Target, tRNA(adenine(34)) deaminase from Gammaproteobacteria: MAQLNKKEREFLDLAYQEALLGLKEGGIPIGSILVVENKVRAKGRNKRIQEHSMIKHGETDCLENTRRKVLPEDLQRATLYTTLSPCSMCAGAILLHKIPRVIVGENKTFEQSELWLKQNQTEVIVVNQEKCIAMMLSFIRKNLKLWGEDIGLTEQQTLNKYKDLFQWI

Starting nanobody, numbered sequentially along the chain: QVQLVETGGGLVQAGGSLRLSCATSGFNIRNSVMGWYRQAPGKERELVASIYGKDITIYADSVKGRFTISRDNAKNTISLEMNSLKPDDTAVYYCNIWDIDRPDEVNWGQGTQVTVSS

The predicted pose of the binder on its target:
């Protein structure tokens, strides 16, 4: 389990607050924060439900919300904070913009692209915060099919993937 | 009415063992992410171990192989077995519970002191 300094914990907590806002909206609770030189430059959250979007995950919504005001020089020294390990779509966006560092709230409810990121010079630090895990478990337990849609799985594939979590629910 | 009570702390020689227990009430511990944290003087509280789901566990690197978290659903308790204790393990140990149905609420116990003498 990785250690964060105080500012890093505060930034990850801001990503958690974005995720929690998404959950209160009825959405998938995944939030992200883009930070350059200890300054928050953008926030985002998964908007699959809120905006009927197949593309706006926490990370991609966060990058969209920069409104092109965070240019390559700054992106290449940014840290992206996100509550859940990125999917392949979001990892592709991280790599395209050469974002050097990603701090991940948890990878216990989902993990897909961490090796790909690491192999392409993106540092990945996984904290595994219990509140991030609990928040995602709360959503998956109540919304198994919808979560499966967001990660490209059928309902049966999603049941198979989450069988240990589903049993205690 | 929710409560968390830690017990089992004390003074122990380096290389020794302790077993911490957290008695819980007012929770469904099957529906929770549960953990042990510790705080040494002048340091921030850090995660030691957690347990959730179908006994899925997470350990801090500093305690892997030495500490074991477990739960007893019938007794409504969470335990931390600590072996091969080192002076660096000296801290107040807290249990906590995150209820997955109320993820914006955090519940902490009062803590139990563990002191490992060299």
């Amino acid at each position: 389990m990785a250690q964060l300094n105080k500012k890093e914990r505060e930034f990850l907590d801001l990503a958690y607050q974005e995720a929690l806002l998404g959950l209160k909206e009825g959405g998938i609770p995944i939030g992200s924060i883009l930070v350059v030189e200890n300054k928050v430059r953008a926030k985002g959250r998964n908007k699959r439900i809120q905006e009927h979007s197949m593309i706006k995950h926490g990370e991609t919504d966060c990058l969209e919300n920069t409104r092109r005001k965070v240019l390559p020089e700054d992106l290449q020294r940014a840290t992206l904070y996100t509550t859940l390990s990125p999917c392949s779509m979001c990892a592709g966006a991280i790599l395209l913009h050469k974002i050097p560092r990603v701090i991940v709230g948890e990878n216990k409810t989902f993990e897909q692209s961490e090796l790909w990121l690491k192999q392409n010079q993106t540092e990945v630090i996984v904290v595994n915060q219990e509140k991030c895990i609990a928040m995602m478990l709360s959503f998956i337990r109540k919304n198994l099919k919808l979560w499966g849609e967001d990660i490209g799985l059928t309902e049966q594939q999603t049941l198979n993937k989450y069988k240990d979590l589903f049993q205690w629910i | 009415q929710v409560q968390l009570v830690e017990t089992g702390g004390g003074l122990v020689q380096a290389g020794g063992s302790l077993r911490l227990s957290c008695a819980t009430s007012g929770f469904n511990i099957r529906n929770s992410v549960m953990g042990w944290y510790r705080q040494a003087p002048g340091k921030e509280r850090e995660l030691v171990a957690s347990i959730y789901g179908k006994d899925i566990t997470i350990y801090a690197d500093s305690v892997k192989g030495r500490f074991t978290i477990s739960r007893d659903n019938a007794k409504n308790t969470i335990s931390l077995e600590m072996n091969s204790l080192k002076p660096d393990d000296t801290a107040v140990y807290y249990c906590n519970i995150w209820d997955i149905d109320r993820p914006d609420e955090v519940n902490w116990g009062q803590g139990t002191q563990v002191t490992v003498s060299s």

All structures here, and all verdicts on whether binding rises, falls or holds, are computed rather than measured.

## Mutant 1

The starting nanobody cannot be placed reliably on the target. What happens with Y to I at position 52 and I to L at position 56, both in CDR2?

Predicted affinity increases greatly, and this mutant becomes the reference, the design on which further mutations are made. I52 rests against target I133, and L56 against target K108. A compact aliphatic side chain may suit I133 better than tyrosine, though neither mutation is tested alone.

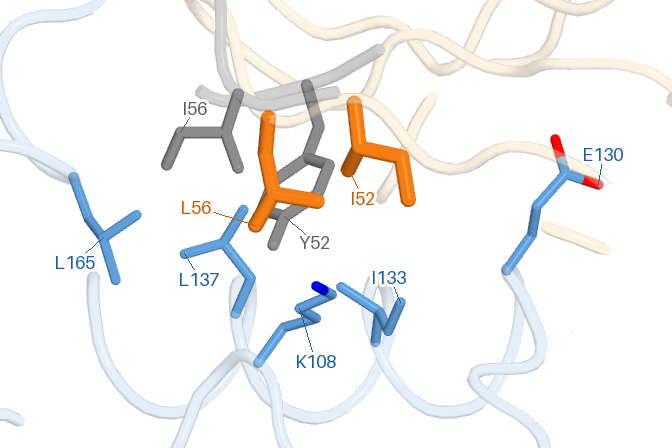
Y to I at position 52 and I to L at position 56 (old side chains gray, new orange), near target K108 and I133 (blue). Here and below, any dashes link polar atoms that lie close in one sampled model; the text follows the consensus of the predictions, so the two can differ.

## Mutant 2

Binder R30 touches target I169, V33 meets target E130, Y59 grazes target M1, and W98 covers target E130, K131 and A134. What follows from R to S at position 30, V to E at position 33, Y to V at position 59 and W to F at position 98?

The mutant underperforms badly in silico, with no dependable binding mode, so the reference stays. Repulsion between E33 and target E130 is one plausible cause.

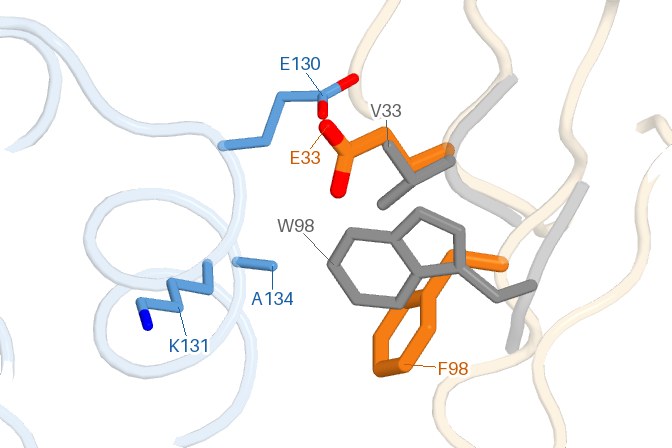
W to F at position 98 and V to E at position 33, overlaid on the reference pose near target E130, K131 and A134.

## Mutant 3

Binder S50 hydrogen-bonds to target E130, while I100 lies against target A134 and L137. How do S to E at position 50 and I to L at position 100 fare?

Predicted affinity decreases sharply, and no convincing complex forms. Glutamate would replace a hydrogen-bond donor with a negative charge beside target E130, which probably contributes.

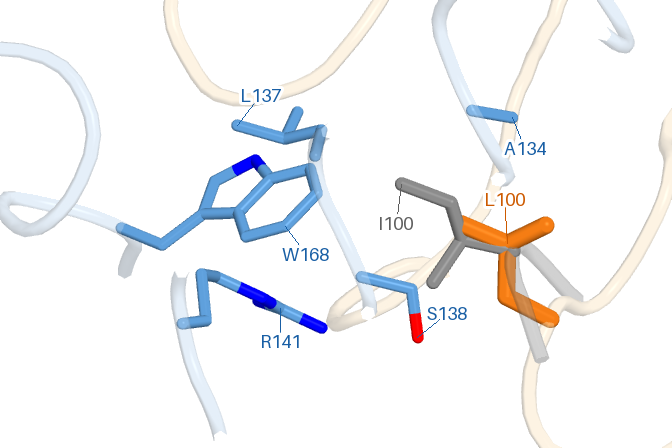
I to L at position 100, overlaid on the reference pose near target A134 and L137.

## Mutant 4

What about N to R at position 31, which hydrogen-bonds to target R141, with I to V at position 100, which contacts target A134 and L137?

The pair strongly underperforms in silico. R31 reaches target W168 and I169 but sits close to R141, suggesting charge repulsion. V100 keeps target L137 and gains a backbone hydrogen bond to target S138, while binder D101 loses its bond to that serine.

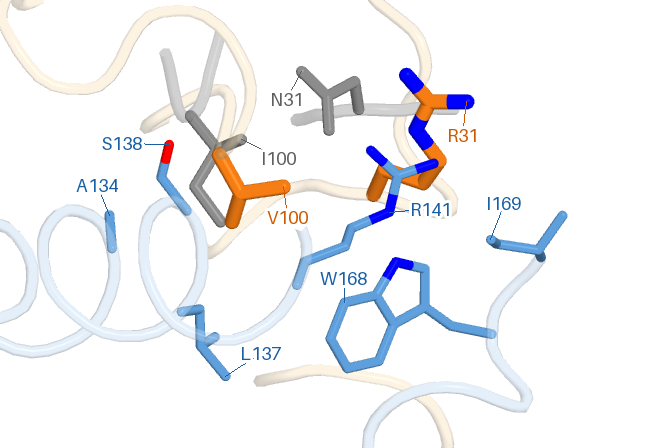
I to V at position 100 and N to R at position 31, near target L137, S138 and R141.

## Mutant 5

Binder R30 leans on target I169, and S50 bonds to target E130. What do R to W at position 30 and S to T at position 50 do?

They greatly decrease predicted affinity. W30 only brushes target W168 and I169, and T50 touches target E130 without the hydrogen bond. Depriving that carboxylate of a partner may be costly.

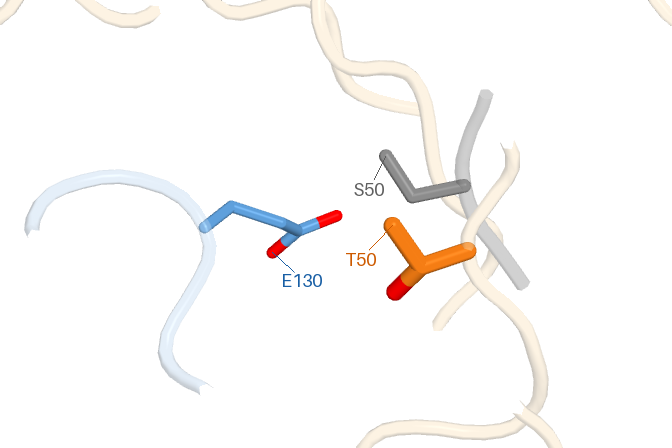
S to T at position 50, beside target E130.

## Mutant 6

Binder K54 hydrogen-bonds to target Q167, and P103 skims target Y16. How does binding respond to K to Q at position 54 and P to I at position 103?

Predicted affinity decreases. Q54 makes only faint contact with target Q167 and W168, as does I103 with target Y16, L20 and A134. These contacts seem not to repay the lost bond.

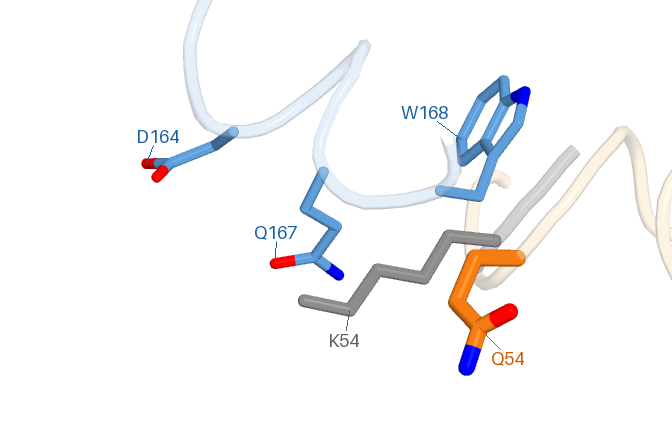
K to Q at position 54, near target Q167 and W168.

## Mutant 7

Binder D55 has no lasting partner, while W98 covers target E130, K131 and A134. What comes of D to R at position 55 with W to F at position 98?

This mutant outperforms the reference in silico and replaces it. R55 lies against target W168, and both K54 and R55 form backbone-to-backbone hydrogen bonds with that residue. F98 retains target E130 and A134. The backbone pairing may explain the gain, although the smaller ring could also help.

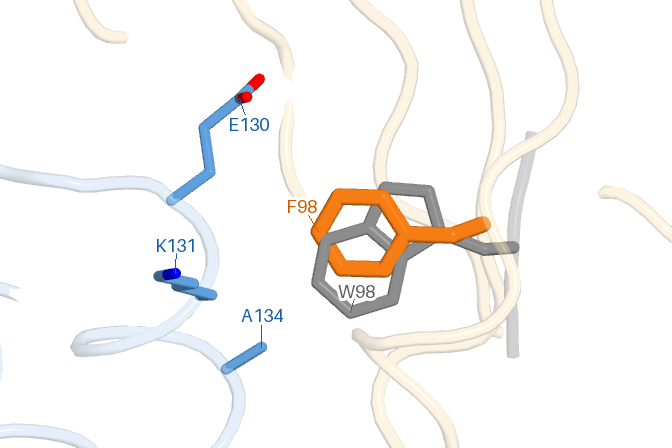
W to F at position 98, near target E130, K131 and A134.

## Mutant 8

Binder G53 grazes target W168 and I169, I58 contacts target M1 and I133, N96 skims target E130, and I100 meets target A134. What results from G to V at position 53, I to L at position 58, N to S at position 96 and I to T at position 100?

Predicted affinity decreases steeply. V53 and T100 both touch target W168, but the backbone bonds from binder 54 and 55 disappear. A side chain at 53 may disturb that pairing.

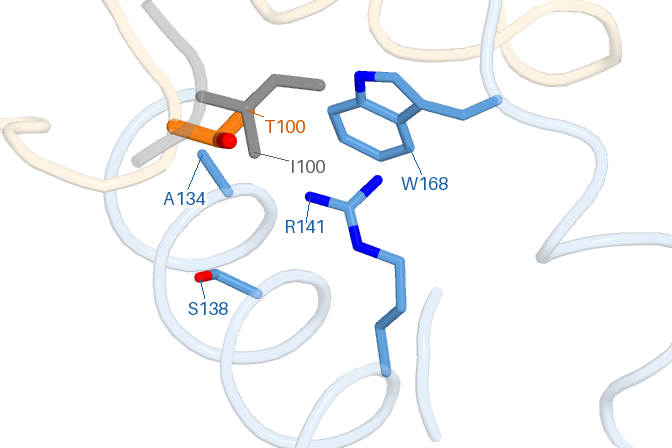
I to T at position 100, near target A134 and W168.

## Mutant 9

What is the effect of M to N at position 34, which has no stable target contact, plus I to L at position 58, which touches target M1 and I133?

Predicted affinity is essentially unchanged, and the reference stays. N34 brushes target E130, while L58 keeps target I133 and trades M1 for K108, apparently an even exchange.

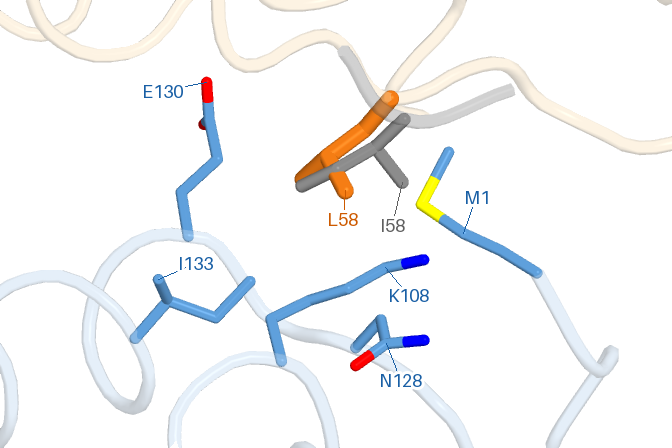
I to L at position 58, near target M1, K108 and I133.

## Mutant 10

Binder G53 lightly touches target W168 and I169, while D101 hydrogen-bonds to target S138 and forms salt bridges with target R141 and K142. How do G to M at position 53 and D to S at position 101 perform?

They underperform by a wide margin in silico. S101 holds no partner, M53 only grazes target L137 and R141, and binder K54 loses its backbone bond. Removing the charge pairing is a likely cause, perhaps compounded by bulk at 53.

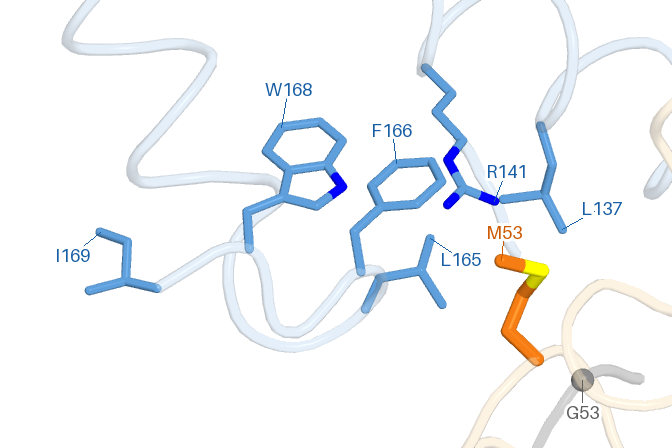
G to M at position 53, near target L137, R141 and W168.

## Mutant 11

Binder I52 sits against target I133, with G53 just reaching target W168 and I169. What if I to S at position 52 accompanies G to M at position 53?

Predicted affinity decreases greatly, and the binder's placement becomes uncertain. Serine probably gives up a hydrophobic contact, while methionine may crowd the loop.

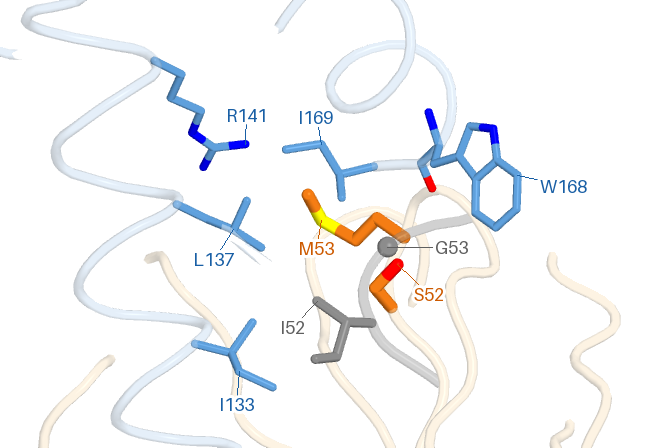
I to S at position 52 and G to M at position 53, overlaid on the reference pose near target I133 and W168.

## Mutant 12

Binder N31 bonds to target R141, and V33 touches target E130. Where do N to F at position 31 and V to L at position 33 lead?

The result is a large decrease in predicted affinity. F31 lies against target R141 and I169, and L33 still meets target E130. However, the hydrogen bond to R141 and both backbone bonds to target W168 vanish, probably outweighing the added packing.

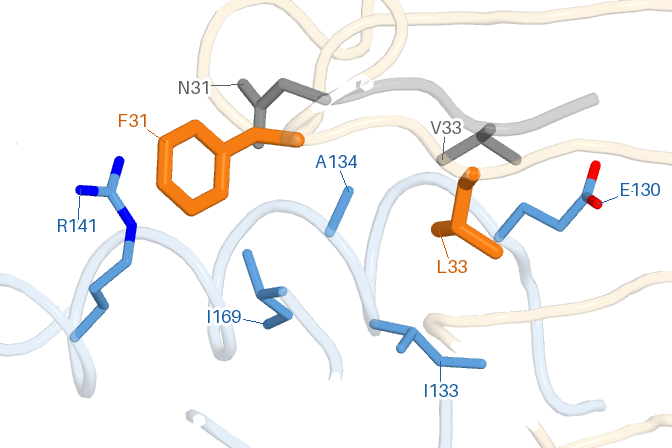
V to L at position 33 and N to F at position 31, near target E130, R141 and I169.

## Mutant 13

Binder K54 and R55 both pair with the backbone of target W168. What happens after K to Y at position 54 and R to Y at position 55?

The mutant markedly underperforms in silico. Y54 rests on target W168 and Y55 on target L137, D164 and L165, but the backbone bonds are gone. Aromatic packing appears a poor substitute.

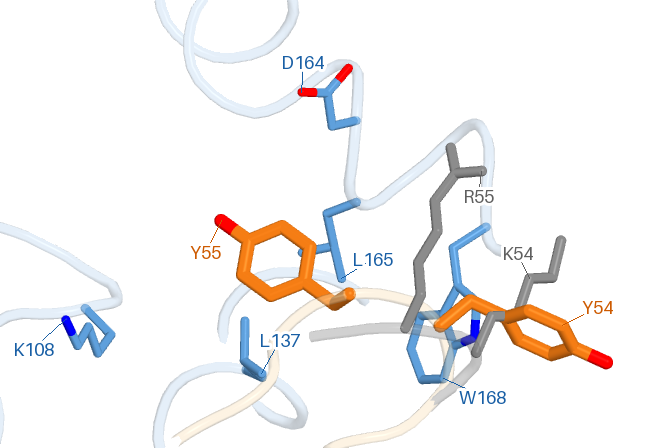
K to Y at position 54 and R to Y at position 55, with the old binder overlaid on the new pose near target L137, L165 and W168.

## Mutant 14

Binder I58 contacts target M1 and I133, whereas I29, R30 and V106 have no persistent partners. What do I to L at position 29, R to N at position 30, I to L at position 58 and V to Q at position 106 bring?

Predicted affinity increases, and all four mutations enter the reference. L58 meets target K108, Q106 brushes target K131, and L29 and N30 remain unengaged. The contacts do not explain the gain, especially as L58 also appears in the neutral mutant 9.

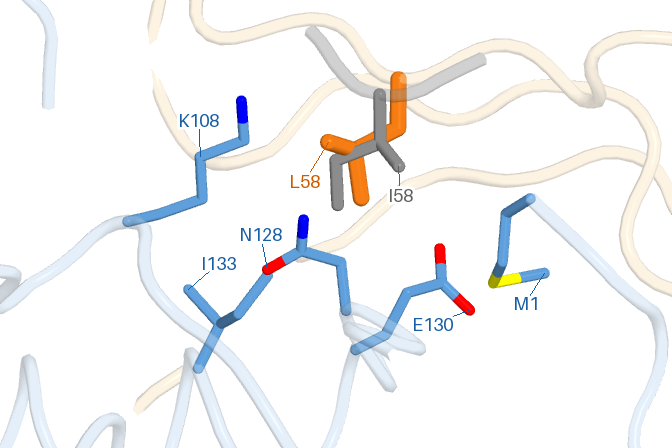
I to L at position 58, near target M1, K108 and I133.

## Mutant 15

Binder K54 engages target W168 and I169, L58 touches target K108, N96 skims target E130, and P103 meets target K131 and M135. How do K to R at position 54, L to M at position 58, N to R at position 96 and P to Y at position 103 compare?

Predicted affinity holds about level, so the reference is kept. R96 forms a salt bridge with target E130, M58 packs more broadly, and Y103 spans target Y16, L20, A134 and M135. Losing the backbone bond at 54 and binder Y37's packing against target E130 may offset these gains.

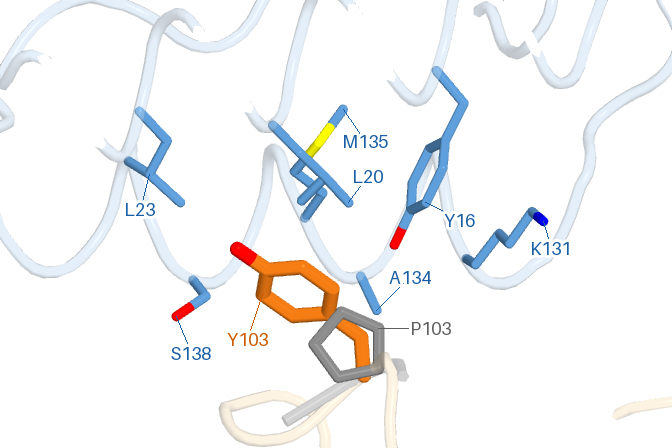
P to Y at position 103, near target Y16, L20, A134 and M135.

## Mutant 16

Binder G35 grazes target E130, K54 and R55 pair with target W168, and L58 contacts target K108. What follows G to Y at position 35, K to L at position 54, R to F at position 55 and L to Y at position 58?

This combination underperforms severely in silico and yields no trustworthy complex. Crowding near target E130 or disrupted backbone pairing could be responsible.

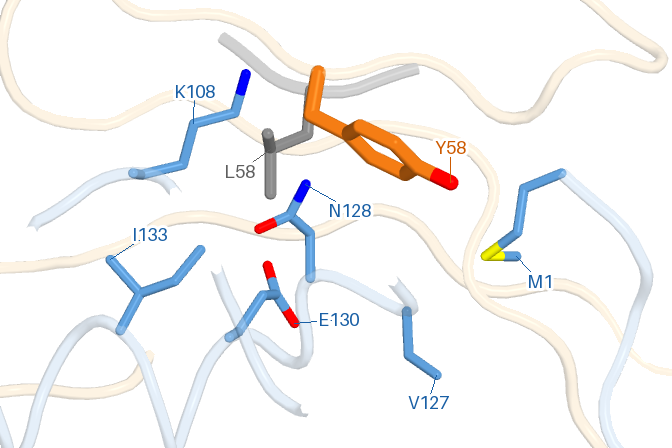
L to Y at position 58, overlaid on the reference pose near target K108 and I133.

## Mutant 17

Binder V33 and F98 both touch target E130, with F98 also on target A134. What about V to L at position 33 and F to V at position 98?

Predicted affinity decreases sharply. L33 adds target I133 and A134, but V98 scarcely reaches its partners. Binder L47 and S50 stop packing against target E130, and R55 loses its backbone bond. Extra bulk at 33 apparently cannot replace the ring, and may itself shift the fit.

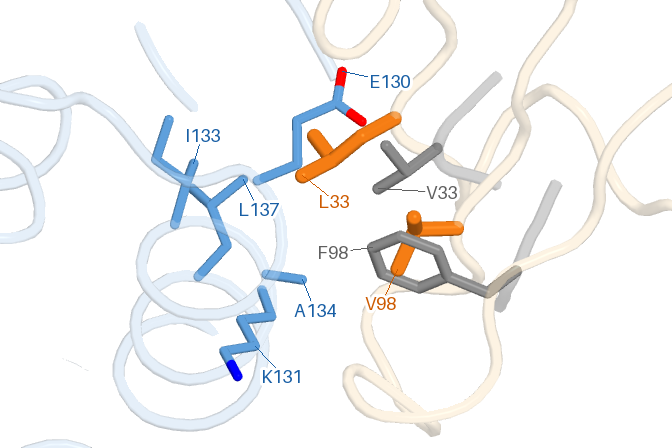
V to L at position 33 and F to V at position 98, near target E130, I133 and A134.

## What this target wants

The best design is mutant 14, which combines its mutations with those of mutants 1 and 7 and far outperforms the start in silico: QVQLVETGGGLVQAGGSLRLSCATSGFNLNNSVMGWYRQAPGKERELVASIIGKRLTLYADSVKGRFTISRDNAKNTISLEMNSLKPDDTAVYYCNIFDIDRPDEQNWGQGTQVTVSS

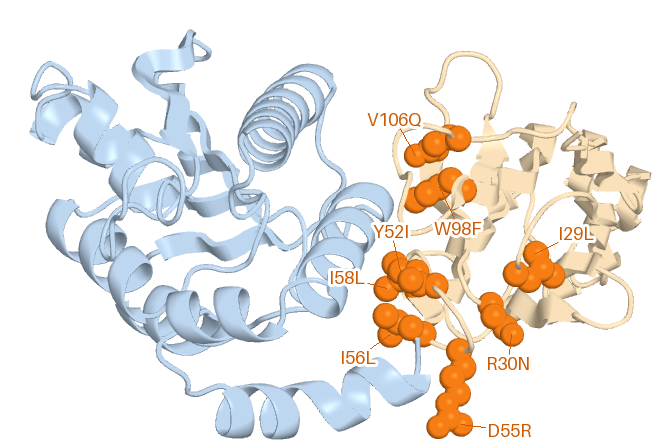
The final complex, with the target pale blue, the binder pale orange and side chains that differ from the start as orange spheres.

The predictions favor a binder that surrounds target E130 with hydrogen-bond donors (Y37 and S50) and close packing (V33, L47 and an aromatic ring at 98). They favor aliphatic I52 and I100 against target I133 and A134, neutral N31 beside target R141, and acidic D101 facing target S138, R141 and K142. Near the target's C terminus, they prefer G53 followed by K54 and R55, whose backbones pair with target W168. Binder position 58 appears to accept I, L or M.

The predictions disfavor acids near target E130, a positive charge beside target R141, extra bulk at binder positions 31, 33 and 53, aromatics at 54 and 55, and loss of the acid at 101. Every mutant carries several mutations, so these preferences for individual positions remain inferences.